# Fitting an antibody Fv to the strand face of an autotransporter adhesin

The surface covered by this antibody was a patch of β-strands on a Pasteurellaceae autotransporter adhesin. It consisted largely of small side chains, including glycine, alanine, serine and valine, with a few larger hydrophobic and polar groups among them.

Target sequence: MKPTFDTVTANEVKVGDVTINNNGINAGNKQITNVADGVKDTDAVNVRQLKQVKNDVTNINNKVDKLDKRVRGIGASSAAAASLPQVYIPGKSMVAAAGGTYSGASAVAVGYSRASDNGKLILKLQGTANSQGNFSAGAGVGYQW

Starting Fv: VH: DVQLQESGPSLVKPSQTLSLTCSVTGDSITRGFWSWIRKFPGNRLEYMGYVPVIGITIYNPSLKSRISITRDTSKNQYYLDLNSVTTEDTATYYCANFQGAYWGQGTLVTVSA VL: DIVLTQSPATLSVTPGNSVSLSCRASQSVQTLLHWYQQKSHESPRLLIKFASTLESGIPSRFSGSGSGTDFTLSINSVETEDFGMYFCQQLLGLIPTFGGGTKLEIK

The predicted pose of the binder on its target:
């Protein structure tokens, strides 16, 4: 015979090491299974929800590592482009190459420049390739007097 | 997944123009640097020329009067024309990106009467 | 032109041993040097880019070192699939140039 009750009033419920009283619940170092996903701020969370957070942290760390490597490549490309020689003879064109390094990354740049017939206007174009597999391009104009 | 494929004749007569096509898939030829390289009998590699991302063509001075590299961005192809060939131009011709990560399979071009 | 001199021209090695291949430039190329492997009837395969950066998909037994004029390709514990030609290439000159190659063969 198994009686049923609508309510039970007690100061403490104890099942082995598990207790429920006015101080809360002691799970007695036992698993609490079949916990639904928490929604409200005061709900319990389950292992499934914690695993999602761990996955997000891992993804963020991977993105940070990829950004670090990309920044090193950008630094090398910038150094290479900044090292390109420029035409200095009026009416002439120059094609040039340069290298650059930054924090273990390397890059090569190729540039083109042209001086106007009177030498006052300079046009530059450049492209780079780096050890991270990235490319860049740039253009500039200058006027001198 | 970038792939390059050379195409063109395998036999060219002296004094004619050698014309090859490189078809590129998996990337746009407007991005990056694209090259023609040849390997002579005896394992000597020669860089013939290339097109940087800025669109200017750079030629090996030893070939400057005879070489032309052009591209068709709508077909994603670039081309090699080598004029006035001699038997000394017999080689395996490769298209490749400048960094050397992607090469075509190579095409042997023989120049003989 | 920047001349690249590779030595030795031929290197005989027993599988499992380690080897080093040399590439010397006639002037500084900074770190702008690539290493390629080429087997008979195949296209060149990029191994090392910019002197020391391992290309994706290349086994870690390959490594590169050097800067300026002296460069080394090292193969730790050579495998039978590693036999073939090895070329260095510089990228600092307006026209890249290649070395004459080193043949790696079974002893």
């Amino acid at each position: 015979m198994k009686p049923t009750f609508d309510t039970v009033t007690a100061n403490e419920v104890k099942v082995g090491d598990v207790t429920i009283n006015n101080n809360g619940i002691n799970a007695g170092n036992k698993q609490i299974t079949n916990v639904a996903d928490g929604v409200k701020d005061t709900d319990a969370v389950n292992v499934r929800q914690l695993k999602q957070v761990k996955n997000d942290v891992t993804n963020i760390n991977n993105k940070v590592d990829k950004l670090d490597k990309r920044v090193r490549g950008i630094g090398a490309s910038s150094a290479a482009a900044a090292s390109l020689p420029q035409v200095y003879i009026p009416g002439k064109s120059m094609v040039a190459a340069a290298g650059g390094t930054y924090s273990g990354a390397s890059a090569v740049a190729v540039g083109y420049s042209r001086a106007s017939d009177n030498g006052k206007l300079i046009l530059k174009l450049q492209g780079t390739a780096n050890s991270q597999g990235n490319f860049s391009a740039g253009a500039g104009v200058g006027y001198q007097w | 997944d970038v792939q390059l494929q050379e195409s063109g004749p395998s036999l060219v007569k002296p004094s004619q123009t050698l014309s090859l096509t490189c078809s590129v898939t998996g990337d746009s030829i407007t991005r990056g640097f694209w090259s023609w390289i040849r390997k002579f009998p005896g394992n000597r590699l020669e860089y013939m020329g290339y097109v940087p991302v800025i669109g200017i063509t750079i030629y090996n001075p030893s070939l400057k009067s005879r070489i032309s590299i052009t591209r068709d961005t709508s077909k994603n192809q670039y081309y090699l024309d080598l004029n006035s060939v001699t038997t000394e131009d017999t080689a395996t011709y490769y298209c490749a990106n400048f960094q050397g990560a992607y090469w075509g399979q190579g095409t042997l071009v023989t120049v003989s009467a | 032109d920047i001349v690249l001199t590779q030595s030795p021209a031929t290197l005989s090695v027993t599988p499992g041993n380690s080897v080093s291949l040399s590439c010397r430039a006639s002037q500084s190329v900074q770190t702008l040097l690539h290493w390629y492997q080429q087997k008979s009837h195949e296209s060149p395969r990029l191994l090392i880019k910019f002197a020391s950066t391992l290309e994706s998909g290349i086994p870690s037994r390959f490594s590169g070192s050097g800067s300026g004029t002296d460069f080394t390709l090292s193969i730790n514990s050579v495998e039978t699939e590693d036999f073939g030609m090895y070329f260095c290439q510089q990228l600092l000159g307006l026209i890249p140039t290649f070395g004459g190659g080193t043949k790696l063969e079974i002893k």

Nothing here was measured: the structures were computed, and every binding outcome was inferred from them. Numbering runs sequentially along each chain rather than following an antibody scheme. Residues marked heavy or light belong to the antibody, and each variant was compared with the template, the best design up to that point.

## Variant 1

Heavy Pro52Thr + light Gln30Asn scored far below the starting template. Heavy Pro52 had rested on target Val110, and light Gln30 on target Gly99. The variant could not be placed reliably, so its contacts were unknown. Adding polarity beside a valine may have hurt, as may shortening the glutamine.

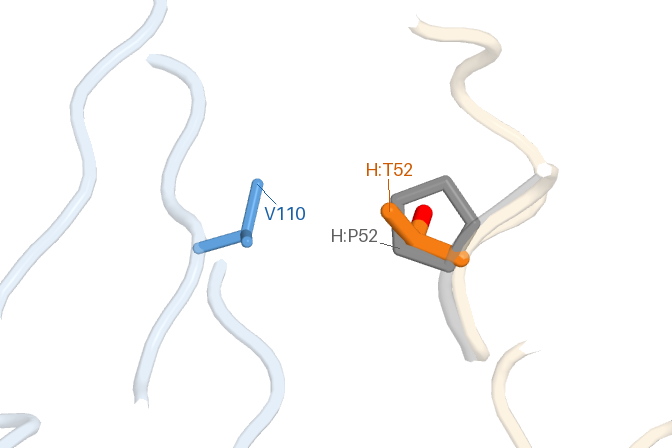
Heavy Pro52Thr beside target Val110, with the old side chain gray, the new one orange and target residues blue. Only one of the repeated predictions is pictured each time, with dashes for its possible hydrogen bonds; some don't hold up in repeat predictions, and the text doesn't count them.

## Variant 2

Heavy Thr30Ser + light Leu94Val was predicted to boost binding and became the template. Heavy position 30 had no consistent contact either way. Light Leu94 had lain against target Val95, whereas valine also met target Ala96, and framework residue light Lys49 gained a hydrogen bond to the backbone of target Ser131. The shorter side chain perhaps let the Fv settle more snugly, though neither change was tested alone.

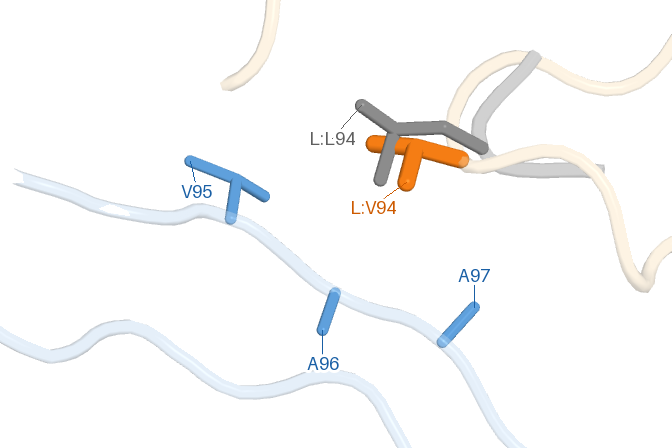
Light Leu94Val with target Val95, Ala96 and Ala97.

## Variant 3

Light Thr31Lys + Leu54Arg + Leu92Met scored below the template. Light Thr31 had hydrogen-bonded to target Ser106, which lysine merely grazed. Light Leu92 had sat on target Ala98, while methionine only brushed target Ala97. Light position 54 stayed clear of the target. The long, flexible replacements probably fitted this shallow surface less well.

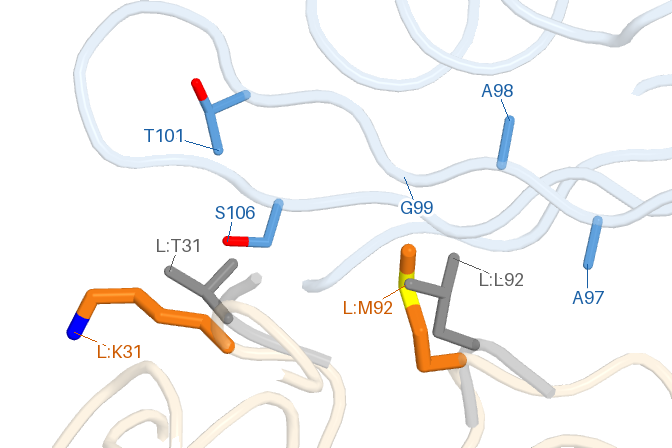
Light Leu92Met and Thr31Lys near target Ala97, Ala98 and Ser106.

## Variant 4

Heavy Tyr50Met + light Phe50Leu + light Leu92Ile was predicted to diminish binding sharply and gave no dependable pose. In the template, heavy Tyr50 met target Val110, light Leu92 met target Ala98, and light Phe50 spread across target Ser106, Ala107, Val108, Asn130 and Ser131. Flat rings cover small residues efficiently, so losing both aromatics was a plausible cause.

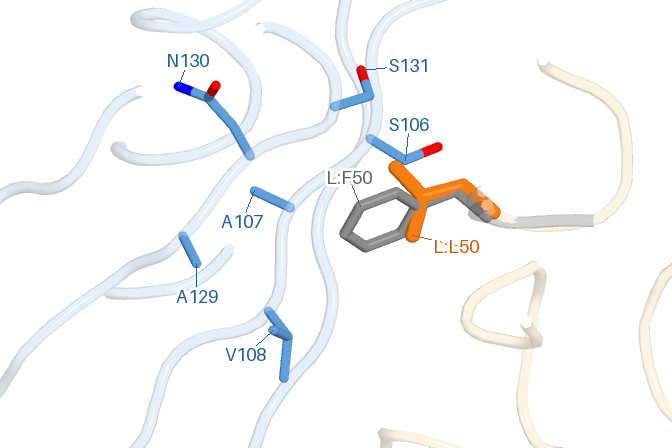
Light Phe50Leu, overlaid on the template's pose, with target Ser106 to Val108 and Ala129 to Ser131.

## Variant 5

Heavy Phe33Tyr + light Leu32Met scored far below the template, with its placement unresolved. Heavy Phe33 had nestled among target Val110, Gly127, Thr128 and Phe135, and light Leu32 had covered target Gly99 and Val108. Glycine leaves room for a ring to approach the backbone, but an added hydroxyl may have been crowded or left without a partner. The methionine could also have contributed.

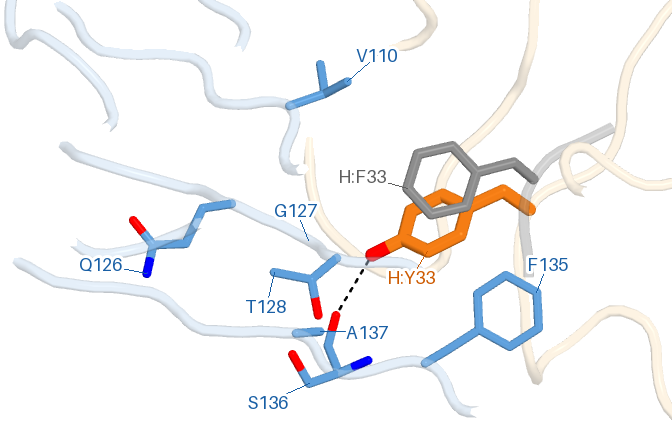
Heavy Phe33Tyr among target Val110, Gly127, Thr128 and Phe135.

## Variant 6

With heavy Phe33Leu + heavy Ile56Tyr + light Leu92Ile, predicted binding diminished greatly. No trustworthy complex emerged. The changes removed the ring over target Gly127, enlarged a side chain lying against target Tyr112 and Leu125, and altered the branching over target Ala98. All stayed largely hydrophobic, which suggested that shape mattered as well.

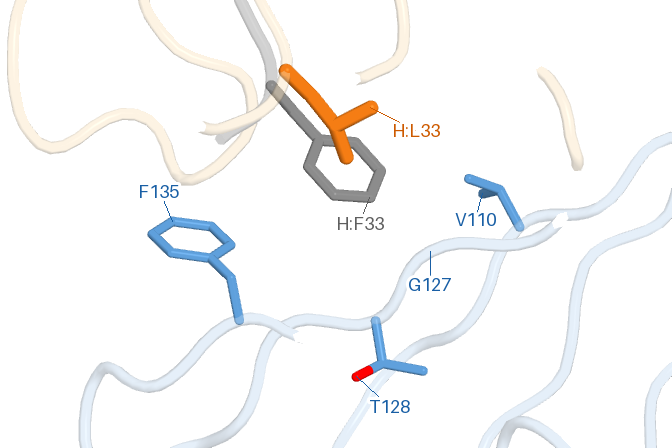
Heavy Phe33Leu with target Val110, Gly127, Thr128 and Phe135.

## Variant 7

Heavy Phe33Leu + Phe98Met scored far below the template and lacked a credible pose. Heavy Phe98 had only skimmed target Val108, making the broadly engaged heavy Phe33 the likelier source of the loss. Leucine probably could not cover the same area, although Phe98 might also have supported its own loop.

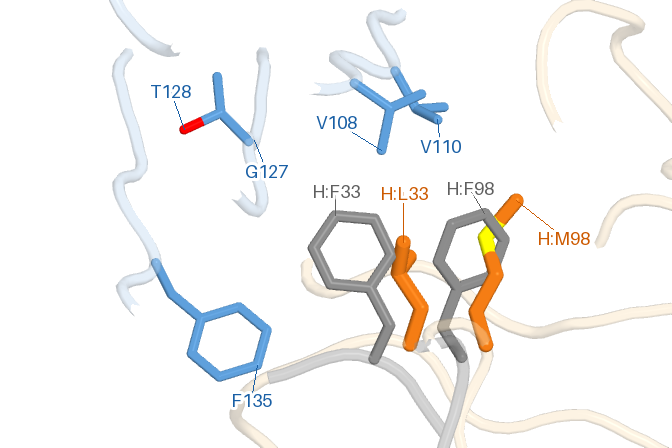
Heavy Phe33Leu and Phe98Met near target Val108, Val110, Gly127 and Phe135.

## Variant 8

Heavy Pro52Phe + light Thr31Gly + light Thr53Ile scored above the template and replaced it. Heavy Pro52 had by then been only just reaching target Val110, whereas phenylalanine sat firmly against it. Light Gly31 gave up the hydrogen bond to target Ser106, and light Ile53 extended a faint contact with target Ser131 to target Gly104 and Ser106.

Elsewhere, heavy Phe33 reached target Ala129, and heavy Phe98 and light Leu91 closed onto target Val108. Better nonpolar coverage apparently outweighed the lost bond, but the credit belonged to the three changes together.

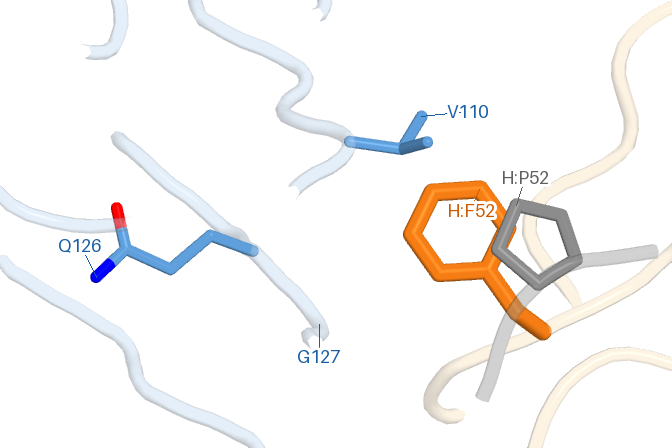
Heavy Pro52Phe beside target Val110, Gln126 and Gly127.

## Variant 9

Heavy Val53Leu + Gln99Leu scored about level with the template, which was retained. Heavy Val53 had brushed target Gln126, Gly127, Phe135 and Ala137, while leucine pressed against target Leu125, Gln126 and Ala137. Heavy Leu99 still met target Ala129 but could not reproduce glutamine's hydrogen bond to the target Asn130 backbone. Heavy Ile56 also lost target Tyr112, so gains and losses may have cancelled.

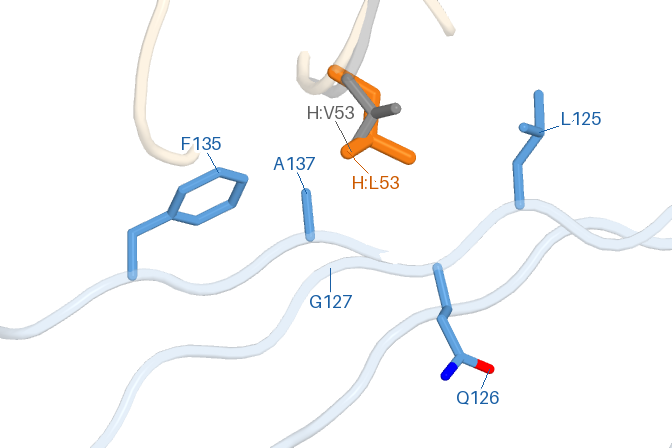
Heavy Val53Leu with target Leu125, Gln126, Gly127, Phe135 and Ala137.

## Variant 10

Heavy Ile54Phe + heavy Phe98Trp + light Leu32Tyr was predicted to diminish binding severely, leaving the pose uncertain. Heavy Ile54 had met target Leu125, while heavy Phe98 and light Leu32 shared target Val108. Every replacement was bulkier, and enlarging both neighbours of that valine may have overfilled the space.

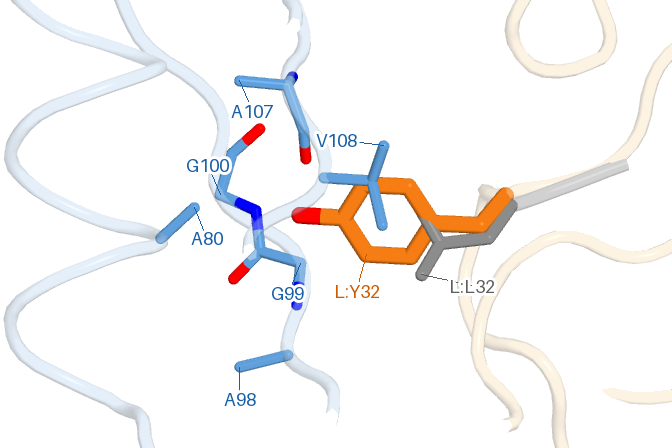
Light Leu32Tyr, superimposed on the template's pose, near target Ala98, Gly99 and Val108.

## Variant 11

Heavy Ile56Val + heavy Gln99Asn + light Ile53Leu left predicted binding essentially unchanged and was not adopted. Heavy Val56 loosened the contacts with target Tyr112 and Leu125. Heavy Asn99 lost the backbone hydrogen bond and just skimmed target Val108, Ala129 and Asn130, while light Leu53 kept the same faint contacts as isoleucine. The thinner interface did not explain the even result, but these positions seemed forgiving.

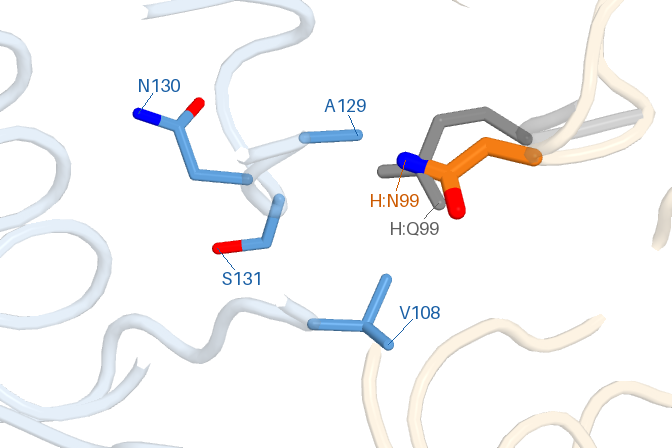
Heavy Gln99Asn with target Val108, Ala129, Asn130 and Ser131.

## Variant 12

Heavy Phe52Tyr + light Val94Ile scored far below the template and yielded no reliable complex. The changes added only a hydroxyl to the ring on target Val110 and a carbon to the side chain on target Val95 and Ala96. At least one of these sites may have had little spare room or, for the ring, little tolerance of polarity.

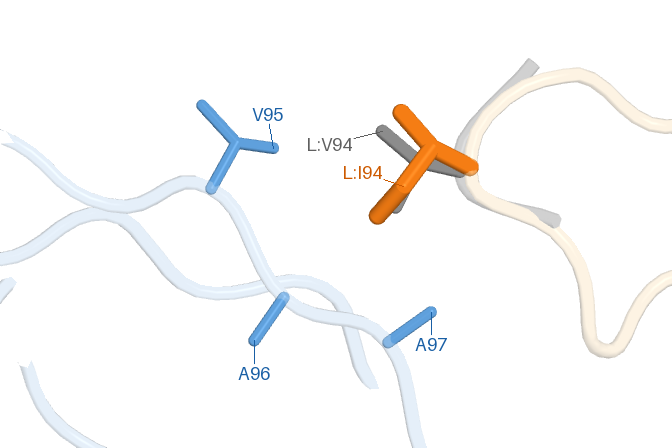
Light Val94Ile beside target Val95, Ala96 and Ala97.

## Variant 13

For heavy Val53Gly + light Leu91Arg, the prediction was greatly diminished binding, with no settled pose. Glycine removed slight contacts around target Phe135 and Ala137 and could have loosened its loop. Arginine put a charge where light Leu91 had covered target Val108, probably a costly exchange in such nonpolar surroundings.

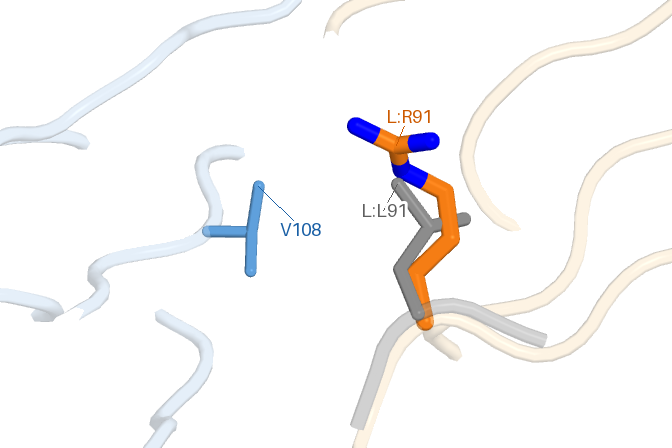
Light Leu91Arg, laid onto the template's pose, next to target Val108.

## Variant 14

Heavy Phe33Ala + heavy Phe52Leu + light Val94Leu scored far below the template and could not be positioned with confidence. It removed two rings from target Val110, one of which had also spanned target Gly127 to Ala129 and Phe135, and restored the longer side chain beside target Val95. Alanine likely left a substantial gap.

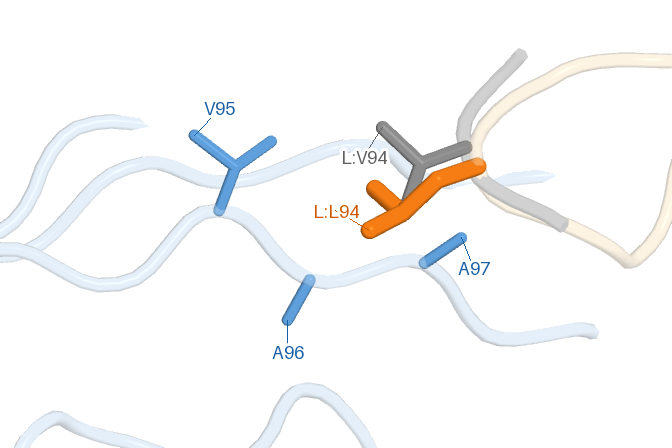
Light Val94Leu with target Val95, Ala96 and Ala97.

## Variant 15

Light Leu32Ile + Phe50Leu was predicted to diminish binding markedly, and its pose was undetermined. Both original side chains had helped enclose target Val108, with light Leu32 also covering target Gly99. As in variant 4, leucine may have been too small for the broad patch under light Phe50, though isoleucine's different branching could have shared the blame.

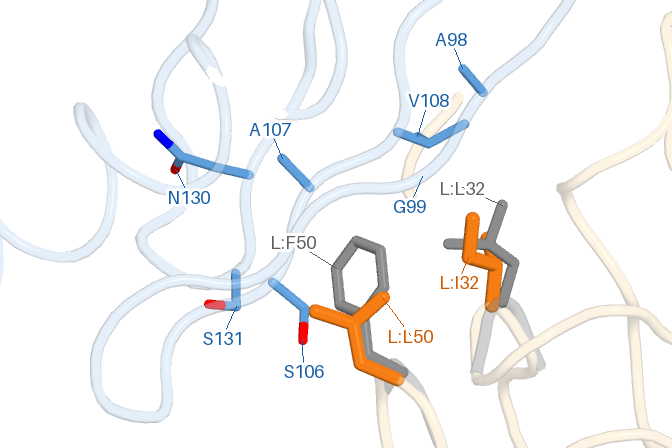
Light Phe50Leu and Leu32Ile, overlaid on the template's pose, near target Gly99, Ser106, Val108 and Asn130.

## Variant 16

Heavy Ile56Pro + light Gly31Lys + light Val94Leu scored far below the template. Heavy Pro56 kept target Tyr112 but lost target Leu125, light Lys31 found no consistent partner, and light Leu94 retained target Val95 and Ala96.

Other contacts shifted too. Heavy Phe52 moved from target Val110 to Gly127 and Ala137, heavy Phe33 lost target Ala129, and light Leu91 lost target Val108. Proline may have reshaped the loop, or the larger light-chain residues may have displaced the Fv.

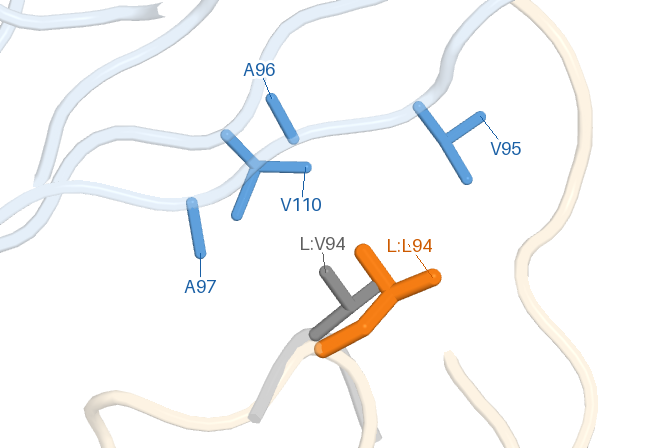
Light Val94Leu with target Val95, Ala96, Ala97 and Val110.

## The final design and what the target favored

Variant 8 was the best overall and scored far above the start, with moderate confidence in its modelled interface. It carried heavy Thr30Ser + Pro52Phe and light Thr31Gly + Thr53Ile + Leu94Val.

Final Fv: VH: DVQLQESGPSLVKPSQTLSLTCSVTGDSISRGFWSWIRKFPGNRLEYMGYVFVIGITIYNPSLKSRISITRDTSKNQYYLDLNSVTTEDTATYYCANFQGAYWGQGTLVTVSA VL: DIVLTQSPATLSVTPGNSVSLSCRASQSVQGLLHWYQQKSHESPRLLIKFASILESGIPSRFSGSGSGTDFTLSINSVETEDFGMYFCQQLLGVIPTFGGGTKLEIK

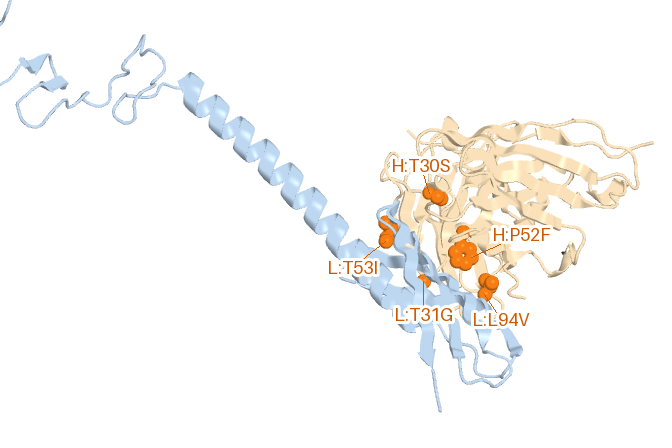
The whole final complex, with the target pale blue, the antibody pale orange and side chains differing from the start shown as orange spheres.

Changes always came in groups, so preferences at single positions remain inferences. The predictions favored close nonpolar coverage of target Val108 and Val110. Aromatic rings did much of this: heavy Phe33 over target Val110, Gly127 to Ala129 and Phe135, heavy Tyr50 and Phe52 on target Val110, and light Phe50 across target Ser106 to Val108, Asn130 and Ser131. Heavy Phe98, light Leu32 and light Leu91 completed the enclosure of target Val108.

Around this core, the predictions favored aliphatic side chains: light Val94 and heavy Ile58 at target Val95, light Leu92 on target Ala98, and heavy Ile54 and Ile56 on target Leu125. Light Lys49 and heavy Gln99 bonded to the target backbone, although the glutamine's bond appeared dispensable. Heavy positions 53 and 99 and light position 53 tolerated some variation.

The predictions argued against shrinking the core rings, adding hydroxyls to heavy Phe33 or Phe52, placing extra bulk or charge beside target Val108, enlarging light Val94, and putting lysine at light position 31.